# Minibinder variants against a Bacillota Fido domain protein

The starting design is a 64-residue minibinder that lays two helices and their connecting loop across a mostly helical face of a Fido domain-containing protein from Bacillota.

Target: MIYPSLEQIISDQAMIVQYTGGSPGIKDQKLLESAYYNPLQTFEGEELYPAIEEKFAVLCYGLGQNHSFQDGNKRIAVHTLTVGLEVNGIEITYTQQELIGLGLAIAQSQCSKDCILKWIEEHKKSI

Starting binder: MSEDQIYKELAKRLRARSEEAIAAGILIPAKDGDDADPAAQADFSVYQELYMELLREIKEEMKQ

This is the structural model for those sequences.
Amino acid sequence: MIYPSLEQIISDQAMIVQYTGGSPGIKDQKLLESAYYNPLQTFEGEELYPAIEEKFAVLCYGLGQNHSFQDGNKRIAVHTLTVGLEVNGIEITYTQQELIGLGLAIAQSQCSKDCILKWIEEHKKSI
Amino acid sequence: MSEDQIYKELAKRLRARSEEAIAAGILIPAKDGDDADPAAQADFSVYQELYMELLREIKEEMKQ
Repeated sequence: MIYPSLEQIISDQAMIVQYTGGSPGIKDQKLLESAYYNPLQTFEGEELYPAIEEKFAVLCYGLGQNHSFQDGNKRIAVHTLTVGLEVNGIEITYTQQELIGLGLAIAQSQCSKDCILKWIEEHKKSI
Repeated sequence: MSEDQIYKELAKRLRARSEEAIAAGILIPAKDGDDADPAAQADFSVYQELYMELLREIKEEMKQ
């Protein structure tokens, strides 16, 4: 599994807001670290989220829900999700309208981990 | 290129392509971080497409 570093996510947020609007910066470091490390947690020696899709869904949810950055929390959430899936060989297809809609649903507490997982499965490319 | 370098290389190329898009007038960064702003949404759509194109290019290079 190819997982982004926390430093990479912070850099990505800064670039996103630089080129698409908003301010860079971390509003709450502890909430950011919580979102970052939660997908990697183990319980009694077993991963809570063993599948790659599960890990990136949990990461996406935490980034979009926790308000950890000054701006661009929705954008970094869906950006990190889609790039992470593709880097790990999970090919998905979607419109930009669908992607923006996902980010909004997460921020409005209308799409949790299981909803994001369903979104991923519905958008996987078929062979 | 190693798997650990893929995120760094994507970011490097994306910065260069975003600057080119600004120079070409394709990307006009919104002033505010309001996700409801159509300009910010349009900018993000362009940014995300550039990123996905670059990712595909890097993945193709890695097959070589």

Helix 1 runs from target Ile2 past Met15 to Tyr19, the loop reaches target Lys74 and Arg75, and helix 2 returns across target Thr20, His79 and Val87. All structures are computed, and the effect of each sequence change is inferred from prediction rather than measured. Each variant modifies the parent sequence, meaning the best design so far, and only improvements carry forward. Residues are the binder's unless introduced as the target's.

## 1. Asp43Ala/Lys59Leu

In helix 2, Asp43 touches target Thr20, and Lys59 forms a salt bridge with target Glu86. There is reason to expect that the pair makes binding stronger, and it enters the parent sequence. Ala43 still meets target Thr20, Leu59 lies against target Glu86 and Val87, and Ala30 gains a backbone hydrogen bond to target Thr20. Added nonpolar contact may help, though neither substitution is tested alone.

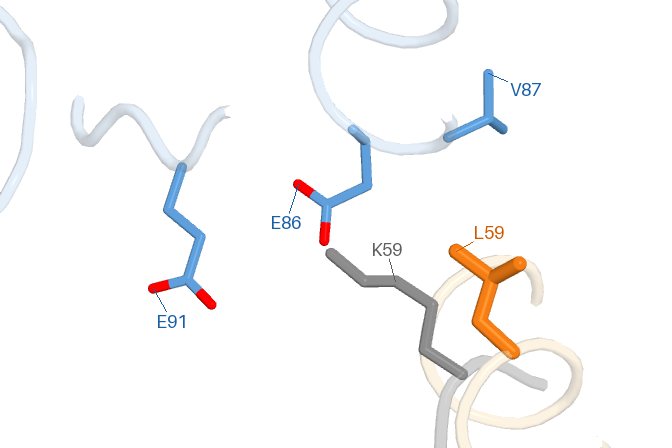
Lys59Leu beside target Glu86 and Val87, with the old side chain gray, the new one orange and target residues blue. In every panel, a dashed line is a polar contact in that particular model; the description keeps to bonds found in a majority of the models.

## 2. Glu3Gln/Phe44Gly

Glu3 in helix 1 touches target Ile2, while Phe44 in helix 2 sits among target Ile16, Arg75, Val78 and His79. Predicted binding stays about where it was. Gln3 hydrogen-bonds to the backbone of target Tyr3, and Gly44 gives up the ring's packing. The contacts do not explain why that loss costs so little.

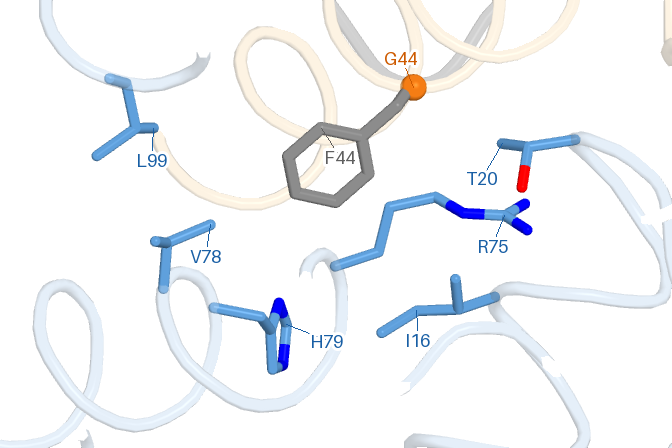
Phe44Gly among target Ile16, Arg75, Val78 and His79.

## 3. Glu3Tyr/Pro29Glu/Asp32Ser/Tyr47Gln

Glu3 meets target Ile2, and loop residue Asp32 grazes target Gly21 and Gly22. Pro29 and Tyr47 both cover target Tyr19 and Thr20, with Tyr47 also reaching target Met15 and Ile16. The substitutions leave the modelled hold far looser. Tyr3 gains contacts, but Glu29 loses target Thr20 and Gln47 loses target Ile16. Flexible polar side chains may cover this patch less well than the rings they replace.

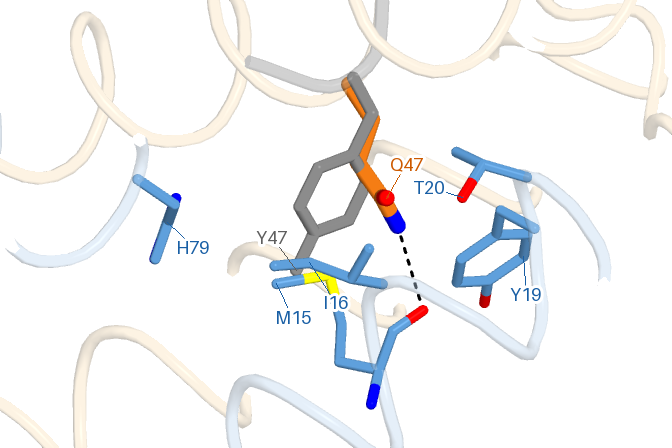
Tyr47Gln beside target Met15, Ile16, Tyr19 and Thr20.

## 4. Arg15Thr/Ala30Phe/Asp32Tyr/Asp35Thr

Arg15 in helix 1 hydrogen-bonds to target Gln18. In the loop, Ala30 bonds to target Thr20, Asp32 skims target Gly22, and Asp35 pairs with target Arg75. This variant is predicted to reduce affinity sharply. All three bonds disappear, as does the one from Glu19 to target Tyr19. Asp34 takes over the salt bridge, but the bulky newcomers probably unseat the loop.

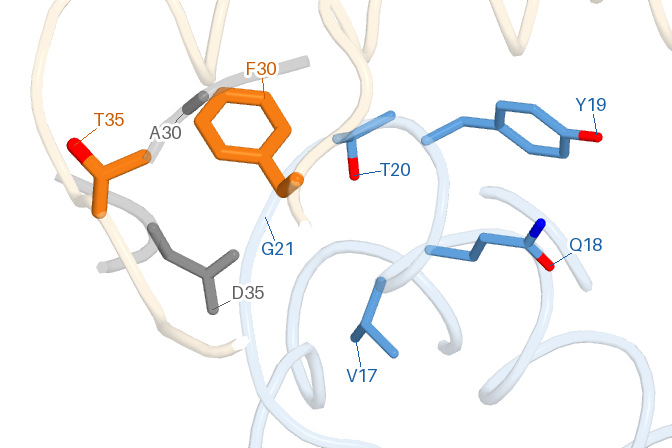
Ala30Phe/Asp35Thr with target Val17 to Gly21, the old binder overlaid on the new pose.

## 5. Arg15Glu/Tyr47Phe

Arg15 contacts target Met15 and Gln18, and Tyr47 lies along the same target helix. Binding is expected to be neither stronger nor weaker. Phe47 keeps the same partners, while Glu15 only brushes target Tyr19. This suggests that both the tyrosine hydroxyl and the arginine's hydrogen bond are dispensable.

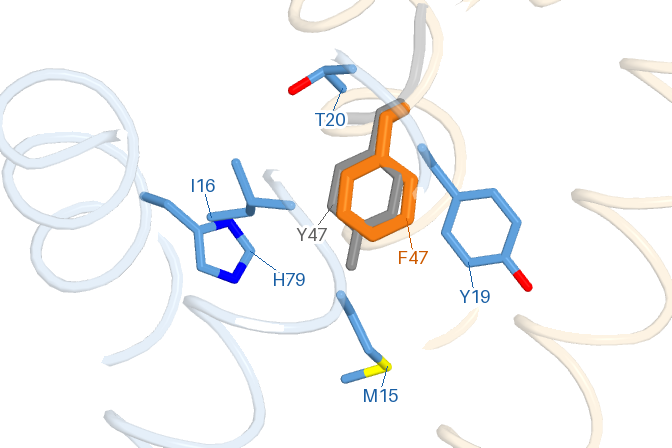
Tyr47Phe beside target Met15, Ile16, Tyr19 and Thr20.

## 6. Ala11Gly/Gln41Met

Ala11 in helix 1 just reaches target Met15, and Gln41 in helix 2 rests on target Ile100. Computed binding stays put. Met41 keeps that contact and adds target Arg75. Either both changes matter little, or extra packing offsets glycine's poor helix propensity.

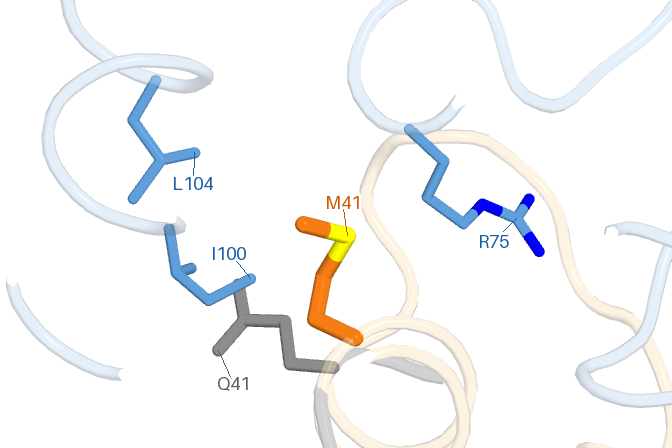
Gln41Met near target Arg75, Ile100 and Leu104.

## 7. Leu27Phe/Ala30Glu/Asp32His/Gly33Glu

Along the loop, Leu27 touches target Tyr19, Asp32 lies near target Gly22, and the backbones of Ala30 and Gly33 bond to target Thr20 and Arg75, respectively. The set leaves the predicted hold much looser. His32 bonds to target Ser23, but both backbone bonds go, and target Tyr19 loses Pro29's packing and Glu19's hydrogen bond. As in variant 4, a larger residue at position 30 may displace the loop.

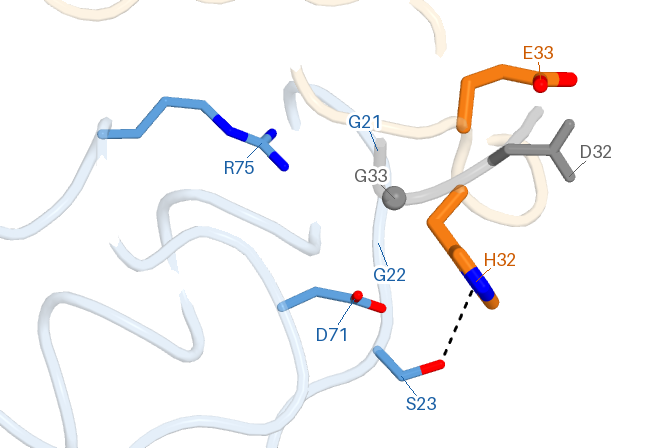
Gly33Glu/Asp32His near target Gly21, Gly22, Ser23 and Arg75.

## 8. Arg15Met/Glu19Trp

From helix 1, Arg15 hydrogen-bonds to target Gln18 and Glu19 to target Tyr19. The pair is predicted to reduce affinity. Both bonds vanish, and Trp19 finds no lasting partner. Since variant 5 tolerates losing Arg15, the change at Glu19 is the likelier cause.

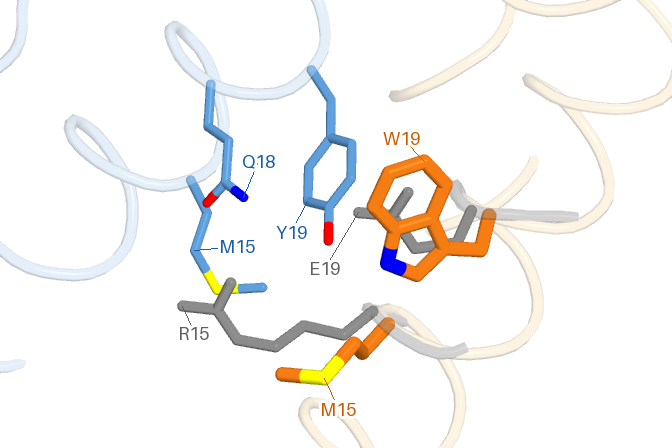
Arg15Met/Glu19Trp facing target Met15, Gln18 and Tyr19.

## 9. Lys8Pro/Pro29Lys

Lys8 in helix 1 has no consistent target contact, and Pro29 rests on target Tyr19 and Thr20. There is reason to expect stronger binding, and both substitutions join the parent sequence. Lys29 stretches along target Gln18 to Gly21, bonding to the backbone of the former. Tyr7 gains contact with target Ile2, Pro4 and Val83. Proline usually strains a helix, but here it may reposition its neighbor usefully.

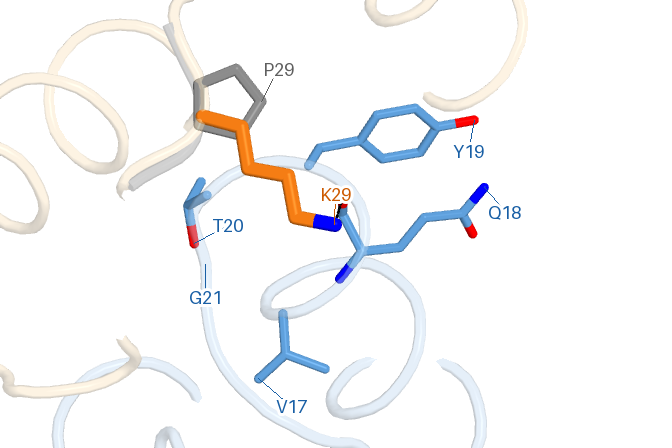
Pro29Lys alongside target Val17 to Gly21.

## 10. Ala11Phe/Glu19Val

Ala11 lightly contacts target Gln8 and Met15, while Glu19 bonds to target Tyr19. Predicted binding goes down steeply. Phe11 spreads over the target helix, but Val19 loses target Tyr19, and Tyr7 leaves target Ile2, Pro4 and Val87. The new ring may wedge helix 1 away, compounding the lost hydrogen bond.

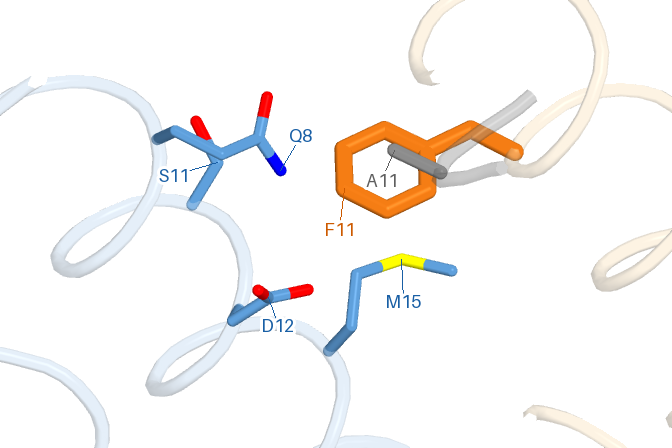
Ala11Phe against target Gln8, Ser11, Asp12 and Met15.

## 11. Ser18Leu/Ile22Leu/Leu27Phe/Leu55Val

Ser18, Ile22 and, more distantly, Leu27 surround target Tyr19. Leu55 in helix 2 covers target Val83, Glu86 and Val87. These substitutions leave the modelled hold looser. Target Tyr19 stays surrounded, but Val55 and Leu10 miss target Val83, and Lys29 loses target Gln18. Poorer coverage of the valine patch is one plausible cause.

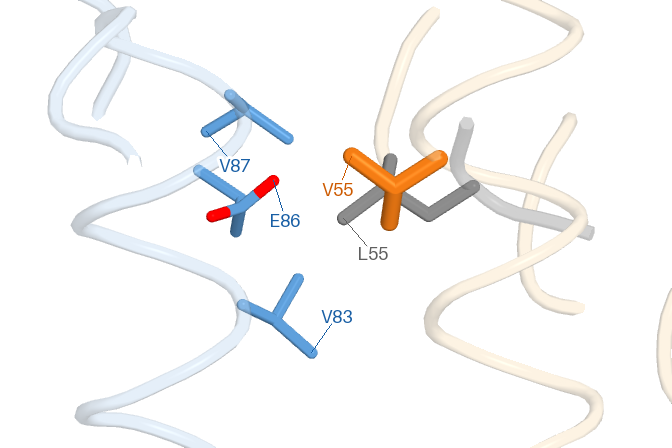
Leu55Val beside target Val83, Glu86 and Val87.

## 12. Pro8Thr/Lys29Arg

Pro8 grazes target Gln8, and Lys29 bonds to the backbone of target Gln18. The pair is predicted to reduce affinity greatly. Arg29 adds backbone bonds to target Val17 and Gly22, yet Tyr7 loses target Ile2, Pro4 and Val87. This fits the idea that Pro8 helps place Tyr7, although arginine could carry its own cost.

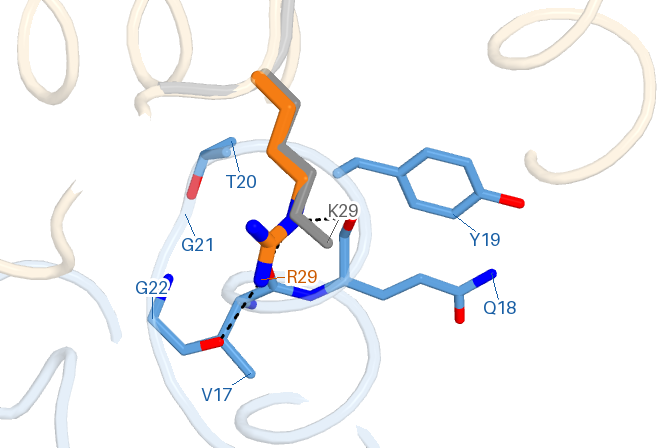
Lys29Arg alongside target Val17 to Gly22.

## 13. Arg15Lys/Gly33Asp/Ser45Ala/Met52Lys

Arg15, Gly33 and Ser45 hydrogen-bond to target Gln18, Arg75 and Gln96, respectively, and Met52 in helix 2 lies on target Thr82 and Glu86. Binding is expected to be weaker. Asp33 pairs with target Arg75 but approaches the like-charged target Asp71. Lys15 and Ala45 lose their bonds, and Lys52 abandons methionine's packing. Repulsion and lost contact may both contribute.

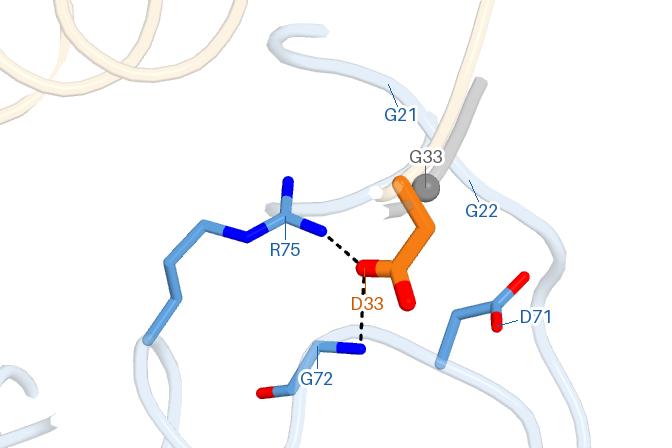
Gly33Asp near target Asp71, Gly72 and Arg75.

## 14. Lys29Pro/Asp32Thr/Ala40Val/Tyr51Ala

Lys29 follows target Gln18 to Gly21, and Asp32 skims target Gly22. In helix 2, Ala40 brushes target Thr20, and Tyr51 contacts target His79, Thr82 and Val83. Predicted binding goes up, and all four substitutions pass into the parent sequence. Thr32 makes a backbone bond with target Gly22, Val40 leans on target Arg75, and Gln48 bonds to target His79. These gains plausibly outweigh losing Tyr51. The return of Pro29 also suggests that Lys29 is not essential.

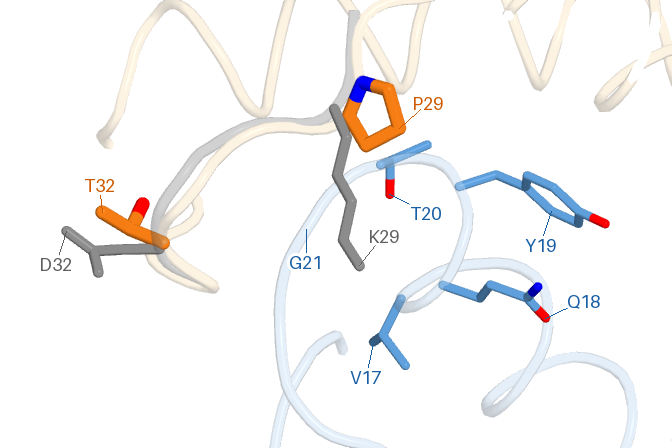
Lys29Pro/Asp32Thr with target Val17 to Gly21.

## 15. Ser18Asp/Val40Lys/Gln41Arg/Met52Leu

Ser18, Val40 and Gln41 touch target Tyr19, Arg75 and Ile100, respectively, while Met52 spans target Thr82, Val83 and Glu86. The set leaves the computed hold far looser. Lys40 loses target Arg75, Leu52 keeps only target Val83, and Glu19 releases target Tyr19. Asp18 may repel Glu19, and new positive charges probably sit poorly near target Arg75.

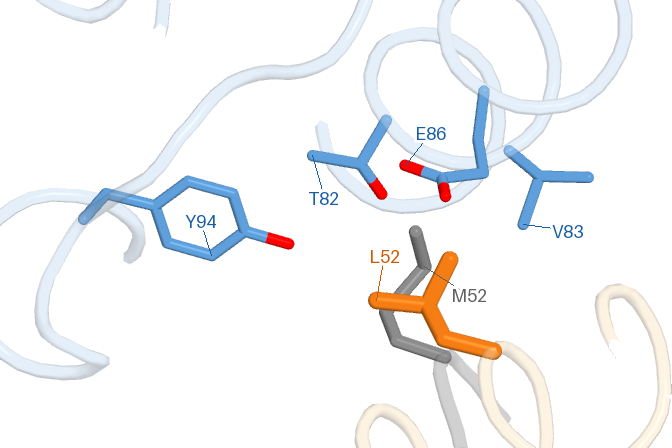
Met52Leu beside target Thr82, Val83 and Glu86.

## 16. Tyr7Arg/Pro8Asn/Ala11Leu/Leu55Lys

Tyr7 bridges the target's N-terminus and target Val83 and Val87, which Leu55 also covers. Pro8 and Ala11 sit near target Gln8. The variant is predicted to reduce affinity substantially. Arg7 retains only target Pro4 and Gln8, Leu11 meets target Gln8, and Lys55 hardly reaches the surface. Charged side chains likely suit this nonpolar patch poorly.

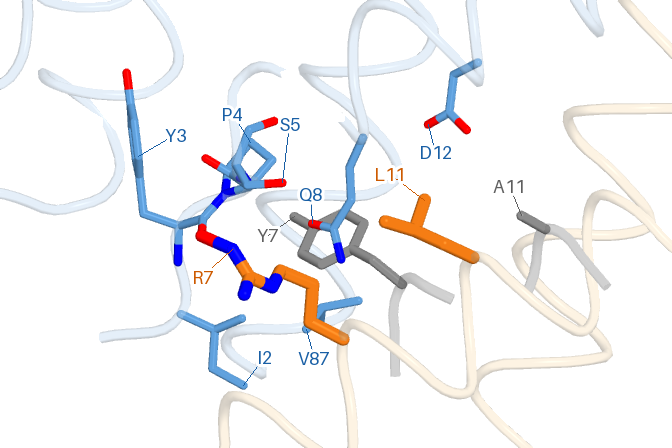
Tyr7Arg/Ala11Leu near target Ile2, Pro4, Gln8 and Val87.

## The resulting design

Variant 14 is the best overall, with predicted binding far stronger than the start's. It carries Lys8Pro/Asp32Thr/Ala40Val/Asp43Ala/Tyr51Ala/Lys59Leu.

Final binder: MSEDQIYPELAKRLRARSEEAIAAGILIPAKTGDDADPAVQAAFSVYQELAMELLREILEEMKQ

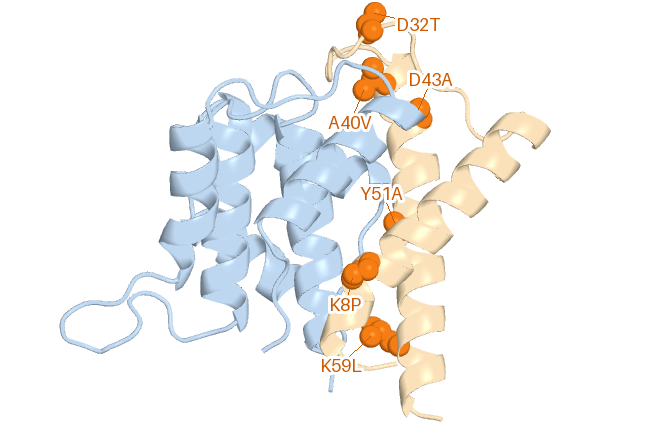
The final complex, target pale blue and binder pale orange, with side chains that differ from the start as orange spheres.

## What this target wants

Every variant combines substitutions, so single-position preferences are inferences. The predictions favor nonpolar cover over target Val83 and Val87 from Tyr7, Met52, Leu55 and Leu59, with Pro8 beside the tyrosine. Around target Tyr19, they favor a hydrogen bond from Glu19, an aromatic ring at position 47, and proline or lysine at 29. In the loop, they favor backbone bonds from Ala30, Thr32 and Gly33, with acidic Asp35 facing target Lys74 and Arg75, and small nonpolar Val40 and Ala43 nearby.

Arg15, Phe44 and Tyr51 appear replaceable despite their contacts. The predictions disfavor charges on the valine patch, bulk at positions 11 and 30, acids at 33, positive charge near target Arg75, and changes that separate Glu19 from target Tyr19.